Designing a nanobody against a fungal A/B barrel protein

The target is a stress-response A/B barrel domain-containing protein from a fungus of the order Helotiales, and the sequence used may be just one domain of it.

Target sequence: MIPIKVCKRMLALRQNCIHPTTKEPYIVDSTGGRDNSPEGHQGAFSHAFVSHFRNEEDRRYYLEEDPAHLAFVESLKDIIQNVRVVDYTPDVF

The binder is a nanobody (VHH) of 113 residues, numbered sequentially along the chain rather than by an antibody scheme.

Starting design: EVQLVESGGGVVQPGGSLRLSCVASRISISDTAMAWYRQTPGNQRDWLATILKSGKTRYADSVKGRFTVSRDNAKNTVYLQMNSLRPEDTALYYCRDLLNAYWGQGTLVTVSS

The two are predicted to dock like this:
């Protein structure tokens, strides 16, 4: 179970992650919530979040360098035991 | 209600040193990650250094080796030790609570020859 405060911090990354060149927020959209799947195929995962980036360089910066994101990731190590990440480009199969 | 108050700014000659402090109230800095930014006129804020909840630190290339971030959890205070200051370090310096998105009001550092 993920505390609501942590979920709010995840969603706040849209405002808190600032592009190193433009100095403006660069996450295009971010959504998330608690699992309500009726089929029971979610496994051990209680929540899902989706973040959208304009391009792969912005995603790379987010993952590797962004101070707000890196601080958030470190804050999770005593809270979250399971993380699964899927990255995709819309309509690329 | 959360306040971050920076202090320690001032006028210093090139090559000099300053130590900035950021005192937090109504949050515990041991529960979050803290960072320092600076802003020059006509520009937006640049990230300089982070101290994570674990105590691990990261630095921007422009200040690596010259600036050191540290904290004292008992005093609820984050520090930025700035050495070998240059005129381009002249800026308004801010501390930030990275997890909760709070900013301080800033302290001015002027490096003039």
């Amino acid at each position: 179970m993920i505390p609501i405060k942590v979920c709010k911090r995840m969603l706040a990354l849209r405002q808190n992650c600032i592009h190193p060149t433009t100095k403006e927020p660069y996450i295009v959209d971010s959504t998330g919530g608690r699992d309500n799947s009726p089929e029971g195929h979610q496994g051990a995962f209680s929540h899902a979040f989706v973040s959208h980036f304009r391009n792969e360089e912005d995603r790379r910066y987010y993952l590797e360098e962004d101070p707000a994101h890196l601080a958030f990731v470190e804050s999770l190590k005593d809270i979250i035991q399971n993380v699964r990440v899927v990255d995709y480009t819309p309509d690329v199969f | 209600e959360v306040q971050l108050v920076e202090s320690g700014g001032g006028v210093v000659q090139p090559g000099g040193s300053l130590r900035l402090s950021c005192v937090a109230s109504r949050i515990s800095i041991s529960d979050t990650a803290m960072a320092w930014y600076r802003q020059t006129p006509g520009n937006q804020r640049d990230w300089l250094a982070t101290i994570l909840k674990s105590g691990k630190t990261r630095y921007a290339d422009s200040v690596k080796g010259r600036f050191t971030v540290s904290r004292d959890n008992a005093k609820n205070t984050v520090y930025l030790q700035m050495n070998s200051l240059r005129p381009e370090d002249t800026a308004l310096y801010y501390c930030r609570d990275l997890l909760n998105a709070y900013w301080g009001q800033g302290t001015l550092v002027t490096v003039s020859s």

The site is mostly helical. It includes target residues P67, A68, L70, A71, F72, E74 and S75, along with R9 and a loop carrying K23. At the start, the binder's CDR2 lies against L70, A71 and E74, while its CDR3 reaches from P67 to R9. In the binder's framework, W47 rests on target P67, and Q44 and D46 meet target K23.

Every structure and every verdict on binding here comes from computation, with nothing measured. Each variant is made from and compared with the parent, meaning the best design so far. Edits always name binder residues.

1. A101G removes the methyl group of a CDR3 alanine that only grazes target N16. The variant is a better predicted binder and becomes the parent. G101 still just brushes N16, but binder D31 gains a backbone hydrogen bond to target R9, while a few contacts with target L70, E74 and S75 weaken or disappear. Glycine may let the loop settle differently, although these mixed changes do not clearly explain the gain.

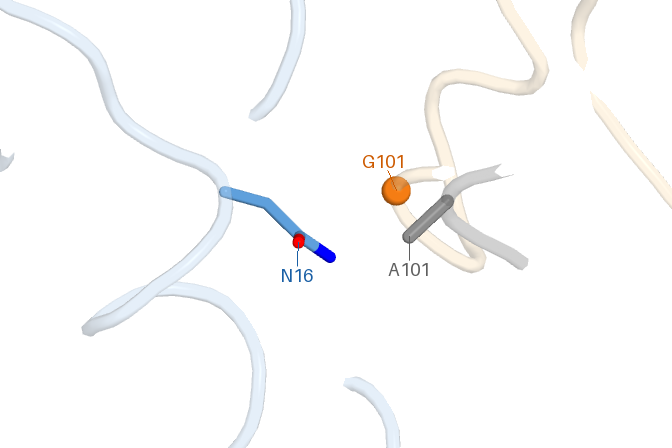
A101G beside target N16, with the old side chain in gray, the new one in orange and target residues in blue. Dashes in these pictures mark polar contacts in a single prediction; only those that persist from model to model count as bonds in the text.

2. L98G strips the side chain from a CDR3 leucine that sits against target P67, A68 and A71. Computed binding goes down sharply, and the edit is dropped. The variant has no reliable bound arrangement. Proline and alanine offer a low, nonpolar surface, and the leucine probably anchors the loop by covering it.

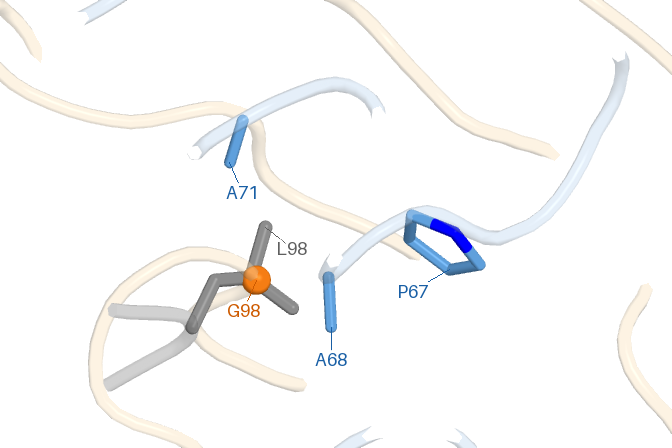
L98G with target P67, A68 and A71.

3. A33L/L99S/G101D changes a CDR1 alanine that skims target A71, a CDR3 leucine lying on target R9, A71 and F72, and the glycine near target N16. This variant is predicted to bind far worse, so the parent stays. It cannot be placed on the target with confidence. Crowding at 33, lost nonpolar contact at 99 and a new charge at 101 are all possible causes that this variant cannot separate.

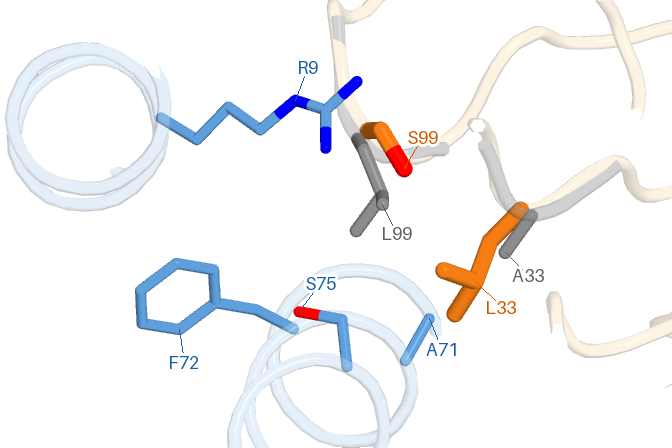
L99S and A33L laid onto the parent's pose, with target R9, A71, F72 and S75.

4. A33I/L99F enlarges both the alanine at the edge of target A71 and the leucine on target R9, A71 and F72. Predicted affinity decreases steeply, and neither edit is kept. Again no dependable complex emerges. Both new residues are hydrophobic, so the trouble may be one of space, at either position or both.

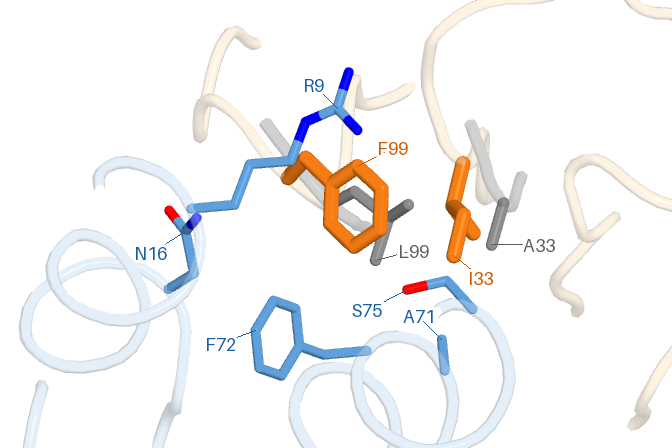
L99F and A33I with target R9, N16, A71, F72 and S75.

5. L52K/R58D alters CDR2, where the leucine contacts target A71 and E74 and the arginine hardly reaches target L70. Computed binding is about unchanged, and the parent is retained. K52 lies against E74 without forming a salt bridge and gives up A71, while D58 makes no lasting contact. Binder K53 and S54 gain backbone hydrogen bonds to E74, and K53 also meets target S75, which may offset the losses.

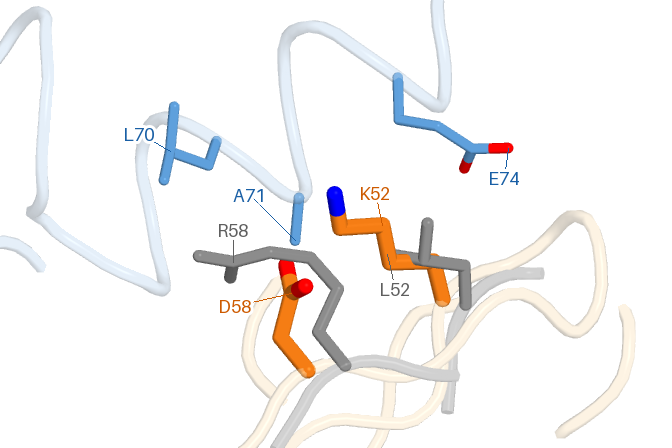
L52K and R58D with target L70, A71 and E74.

6. R96G removes a CDR3 arginine that hydrogen bonds to the backbone of target N16. The result is a poorer predicted binder, and the arginine stays. G96 has no stable contact with the target. The lost bond is the simplest explanation, though glycine could also loosen the base of the loop.

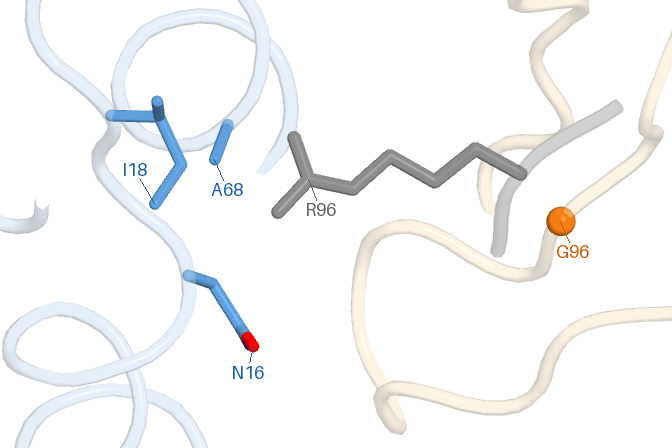
R96G with target N16, I18 and A68.

7. R58K swaps one positive side chain for another at a position that only brushes target L70. Predicted affinity holds about level, and the edit is not carried forward. K58 touches L70 just as lightly. Elsewhere, binder K53 and L99 gain contacts with target E74 and S75, while binder D31 loses its bond to target R9. Together with variant 5, this suggests that position 58 contributes little in this parent.

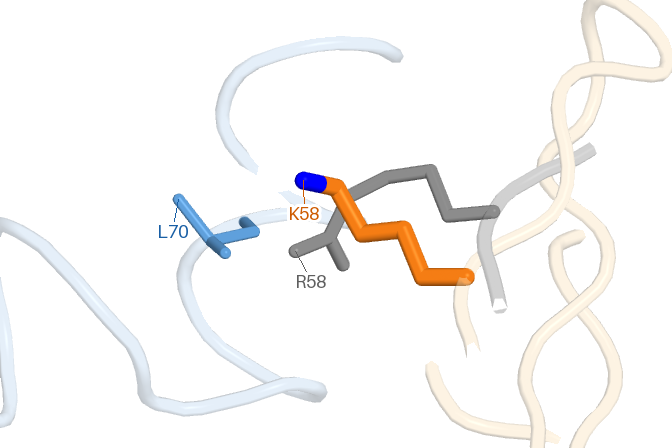
R58K beside target L70.

8. L52F puts an aromatic ring in place of the leucine on target A71 and E74. Computed binding goes up, making this the new parent. F52 keeps both contacts and extends to target L70. Binder A33 now sits against A71, and binder R58 meets L70 and hydrogen bonds to the backbone of target E65. The broad ring probably covers this face of the helix more fully than leucine or lysine does.

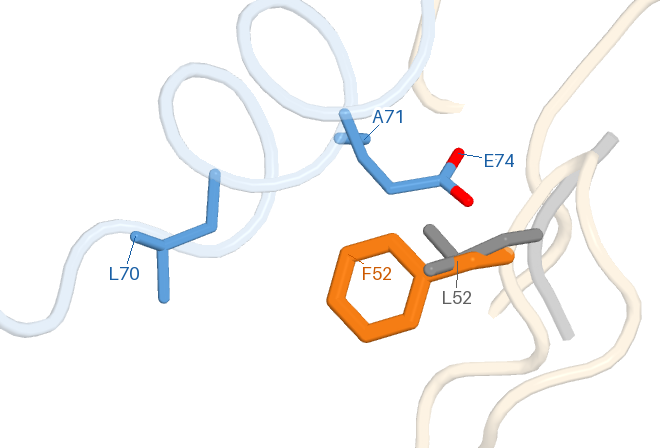
L52F with target L70, A71 and E74.

9. K53M/N100D replaces a CDR2 lysine in slight contact with target E74 and S75, and a CDR3 asparagine hydrogen bonded to target R9. The pair is predicted to bind better and is carried forward. M53 lies against E74 and S75 and makes a backbone hydrogen bond to E74, while D100 forms a salt bridge with R9. Binder L99 regains S75, and binder R45 loses a backbone bond to target K23. Closer packing and charge pairing are both plausible benefits, but neither edit is tested alone.

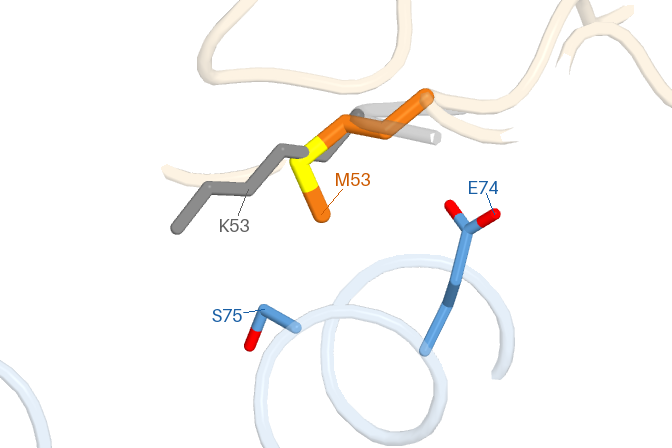
K53M with target E74 and S75.

10. T57I changes a CDR2 threonine that has no persistent contact with the target. It is expected neither to help nor to hurt appreciably, so the parent stands. I57 also stays clear of the target, and its extra hydrophobic surface presumably has nothing there to cover.

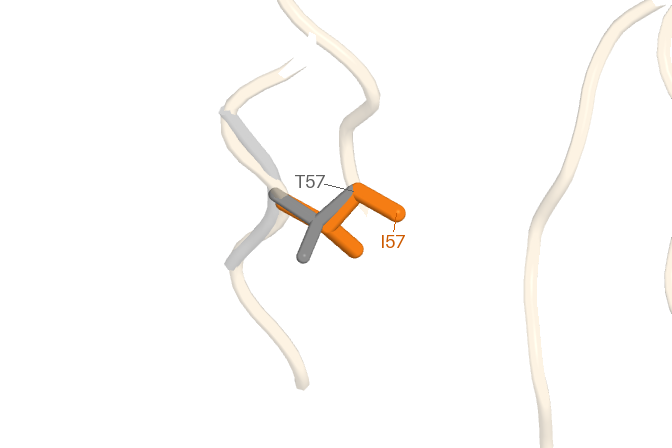
T57I, with no target residue close enough to be drawn.

11. S30K/A33G/G101S edits a CDR1 serine with no regular target contact, the alanine now resting on target A71, and the glycine grazing target N16. Predicted affinity increases, and all three edits pass into the new parent. K30 remains out of contact, G33 only skims A71, and S101 hydrogen bonds to N16. Binder R58 also gains a bond to the backbone of target E64. The serine hydroxyl may supply a useful polar partner and the glycine may let the helix sit more comfortably, but the credit cannot be divided.

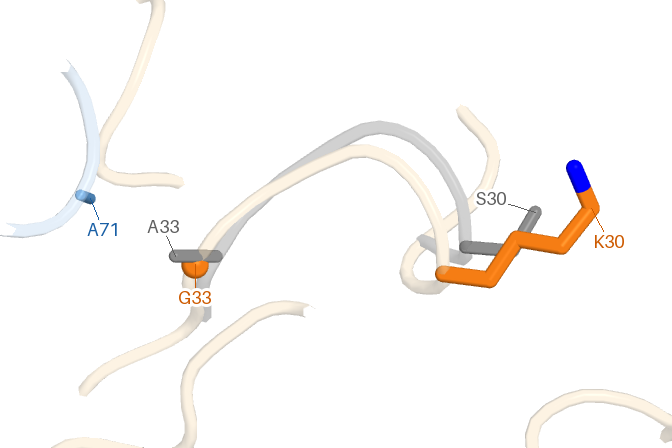
A33G and S30K, with target A71.

12. G33N/D100N adds a side chain to the glycine beside target A71 and neutralizes the aspartate paired with target R9. The variant is a much poorer predicted binder and is set aside. No trustworthy binding geometry is found. Losing the salt bridge may contribute, but earlier parents dock with N100, so suspicion falls more on the larger residue at 33.

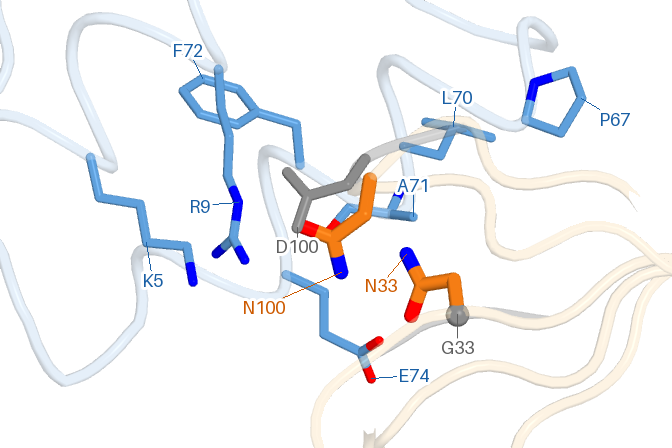
D100N and G33N laid onto the parent's pose, with target residues including R9, A71, F72 and E74.

13. L98F places a ring where leucine covers target P67, A68 and A71. Computed binding goes down a long way, and the leucine is kept. F98 touches the same residues and binder F52 gains P67, but binder L99 loses A71. The ring may disturb the fit of its neighbor, though so modest a change in contacts hardly accounts for so large a drop.

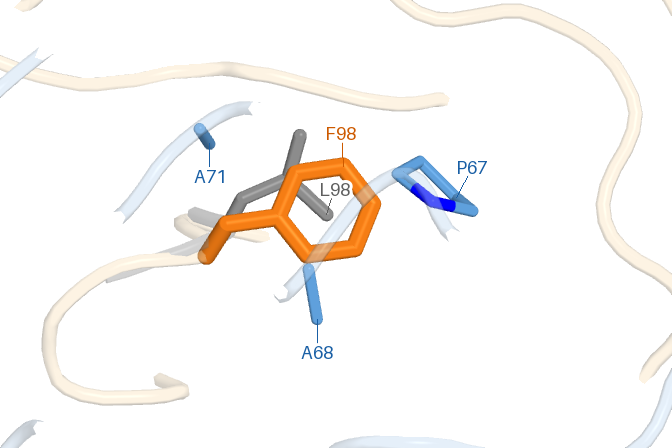
L98F with target P67, A68 and A71.

14. L98W puts a still larger ring in place of the same leucine on target P67, A68 and A71. The edit is expected to hurt, and the parent is unchanged. W98 keeps those contacts, binder F52 reaches P67, and binder D100 gains a salt bridge with target K5. However, binder Q44, W47 and R96 lose their hold on target K23, P67 and N16, respectively. The nanobody seems to shift to accommodate the ring. Since the penalty is smaller than with phenylalanine, shape probably matters as well as size.

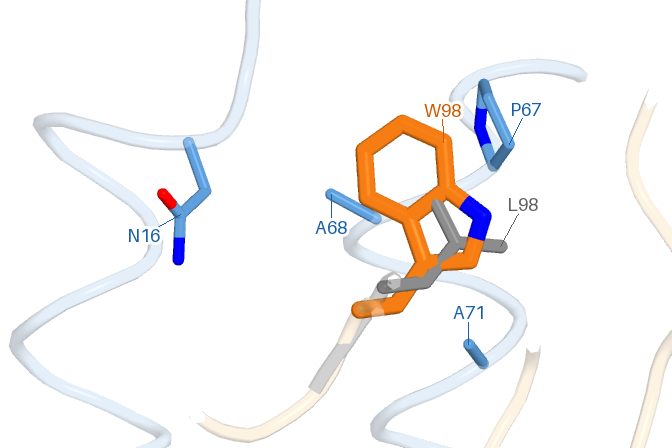
L98W with target N16, P67, A68 and A71.

15. L99A shortens the leucine that spans target R9, A71, F72 and S75. Predicted affinity decreases, so L99 stays. A99 reaches only R9, which suggests that leucine's length is needed to bridge across to the helix. The loss is milder than in variants 3 and 4, which also enlarge residue 33, though those use other substitutions and an earlier parent.

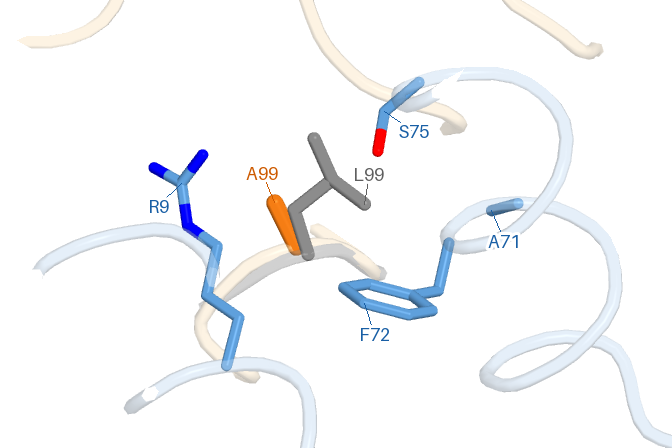
L99A with target R9, A71, F72 and S75.

16. M53W replaces the methionine that lies on target E74 and S75 and bonds to E74 through the backbone. This variant is predicted to bind worse and is discarded. W53 makes the same contacts, so they do not explain the result. A flexible chain may simply fit here more easily than a rigid ring.

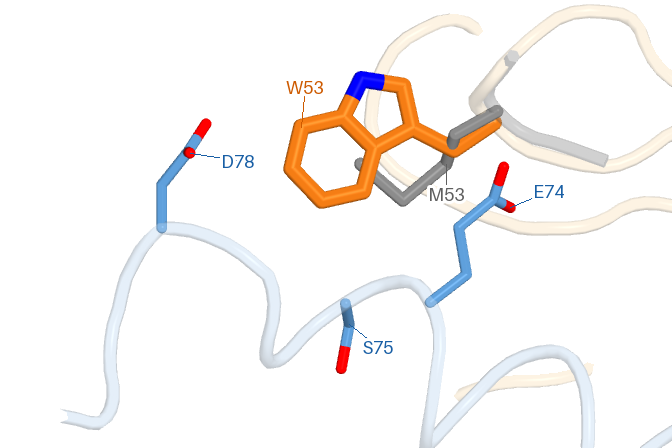
M53W with target E74, S75 and D78.

17. G33L puts a branched side chain on the glycine that skims target A71. Computed binding goes down heavily, and the glycine remains. The variant has no convincing docked position. Here the change at 33 is isolated, and it suggests that there is little room between this residue and the helix. The same crowding could account for variants 3, 4 and 12.

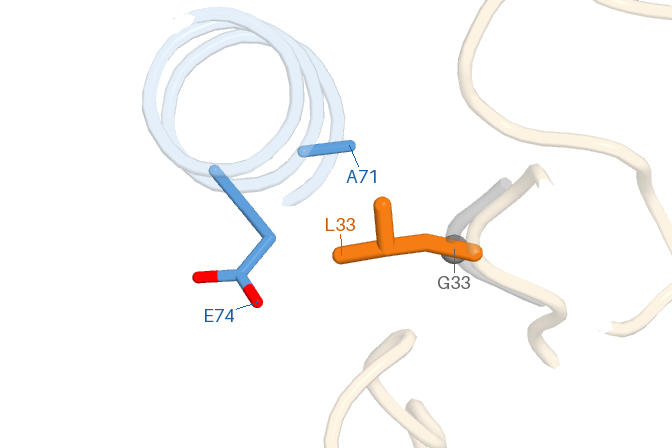
G33L with target A71 and E74.

The best design overall is variant 11, which differs from the start by S30K/A33G/L52F/K53M/N100D/A101S. It is predicted to bind far better than the starting nanobody, and its interface is modelled with confidence.

Final design: EVQLVESGGGVVQPGGSLRLSCVASRISIKDTGMAWYRQTPGNQRDWLATIFMSGKTRYADSVKGRFTVSRDNAKNTVYLQMNSLRPEDTALYYCRDLLDSYWGQGTLVTVSS

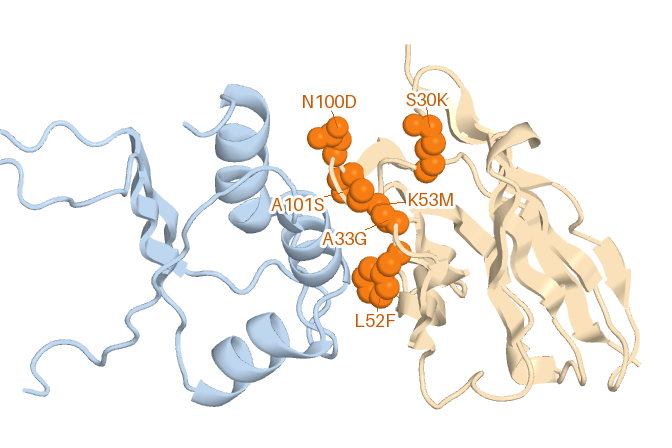
The whole final complex, with the target in pale blue, the binder in pale orange and the side chains that differ from the start as orange spheres.

The predictions favor a close nonpolar fit to the target helix from P67 to S75. Binder position 98 does best with leucine on target P67, A68 and A71, and position 99 with leucine reaching target R9, A71, F72 and S75. Phenylalanine at binder position 52 suits target L70 and A71. Binder position 33 should stay as small as glycine or alanine.

Around this core, the predictions favor keeping binder R96 bonded to the backbone of target N16. The best design also has binder D100 paired with target R9, S101 bonded to target N16 and M53 on target E74 and S75, although each arrives alongside other edits. Binder S54 bonds to target E74, and framework residues Q44, D46 and W47 hold target K23, E24 and P67, but these positions are never varied. The edits tried at binder positions 57 and 58 make little predicted difference.

The changes to avoid, by these predictions, are anything larger than alanine at binder position 33, glycine at 96, glycine or an aromatic ring at 98, alanine at 99 and tryptophan at 53.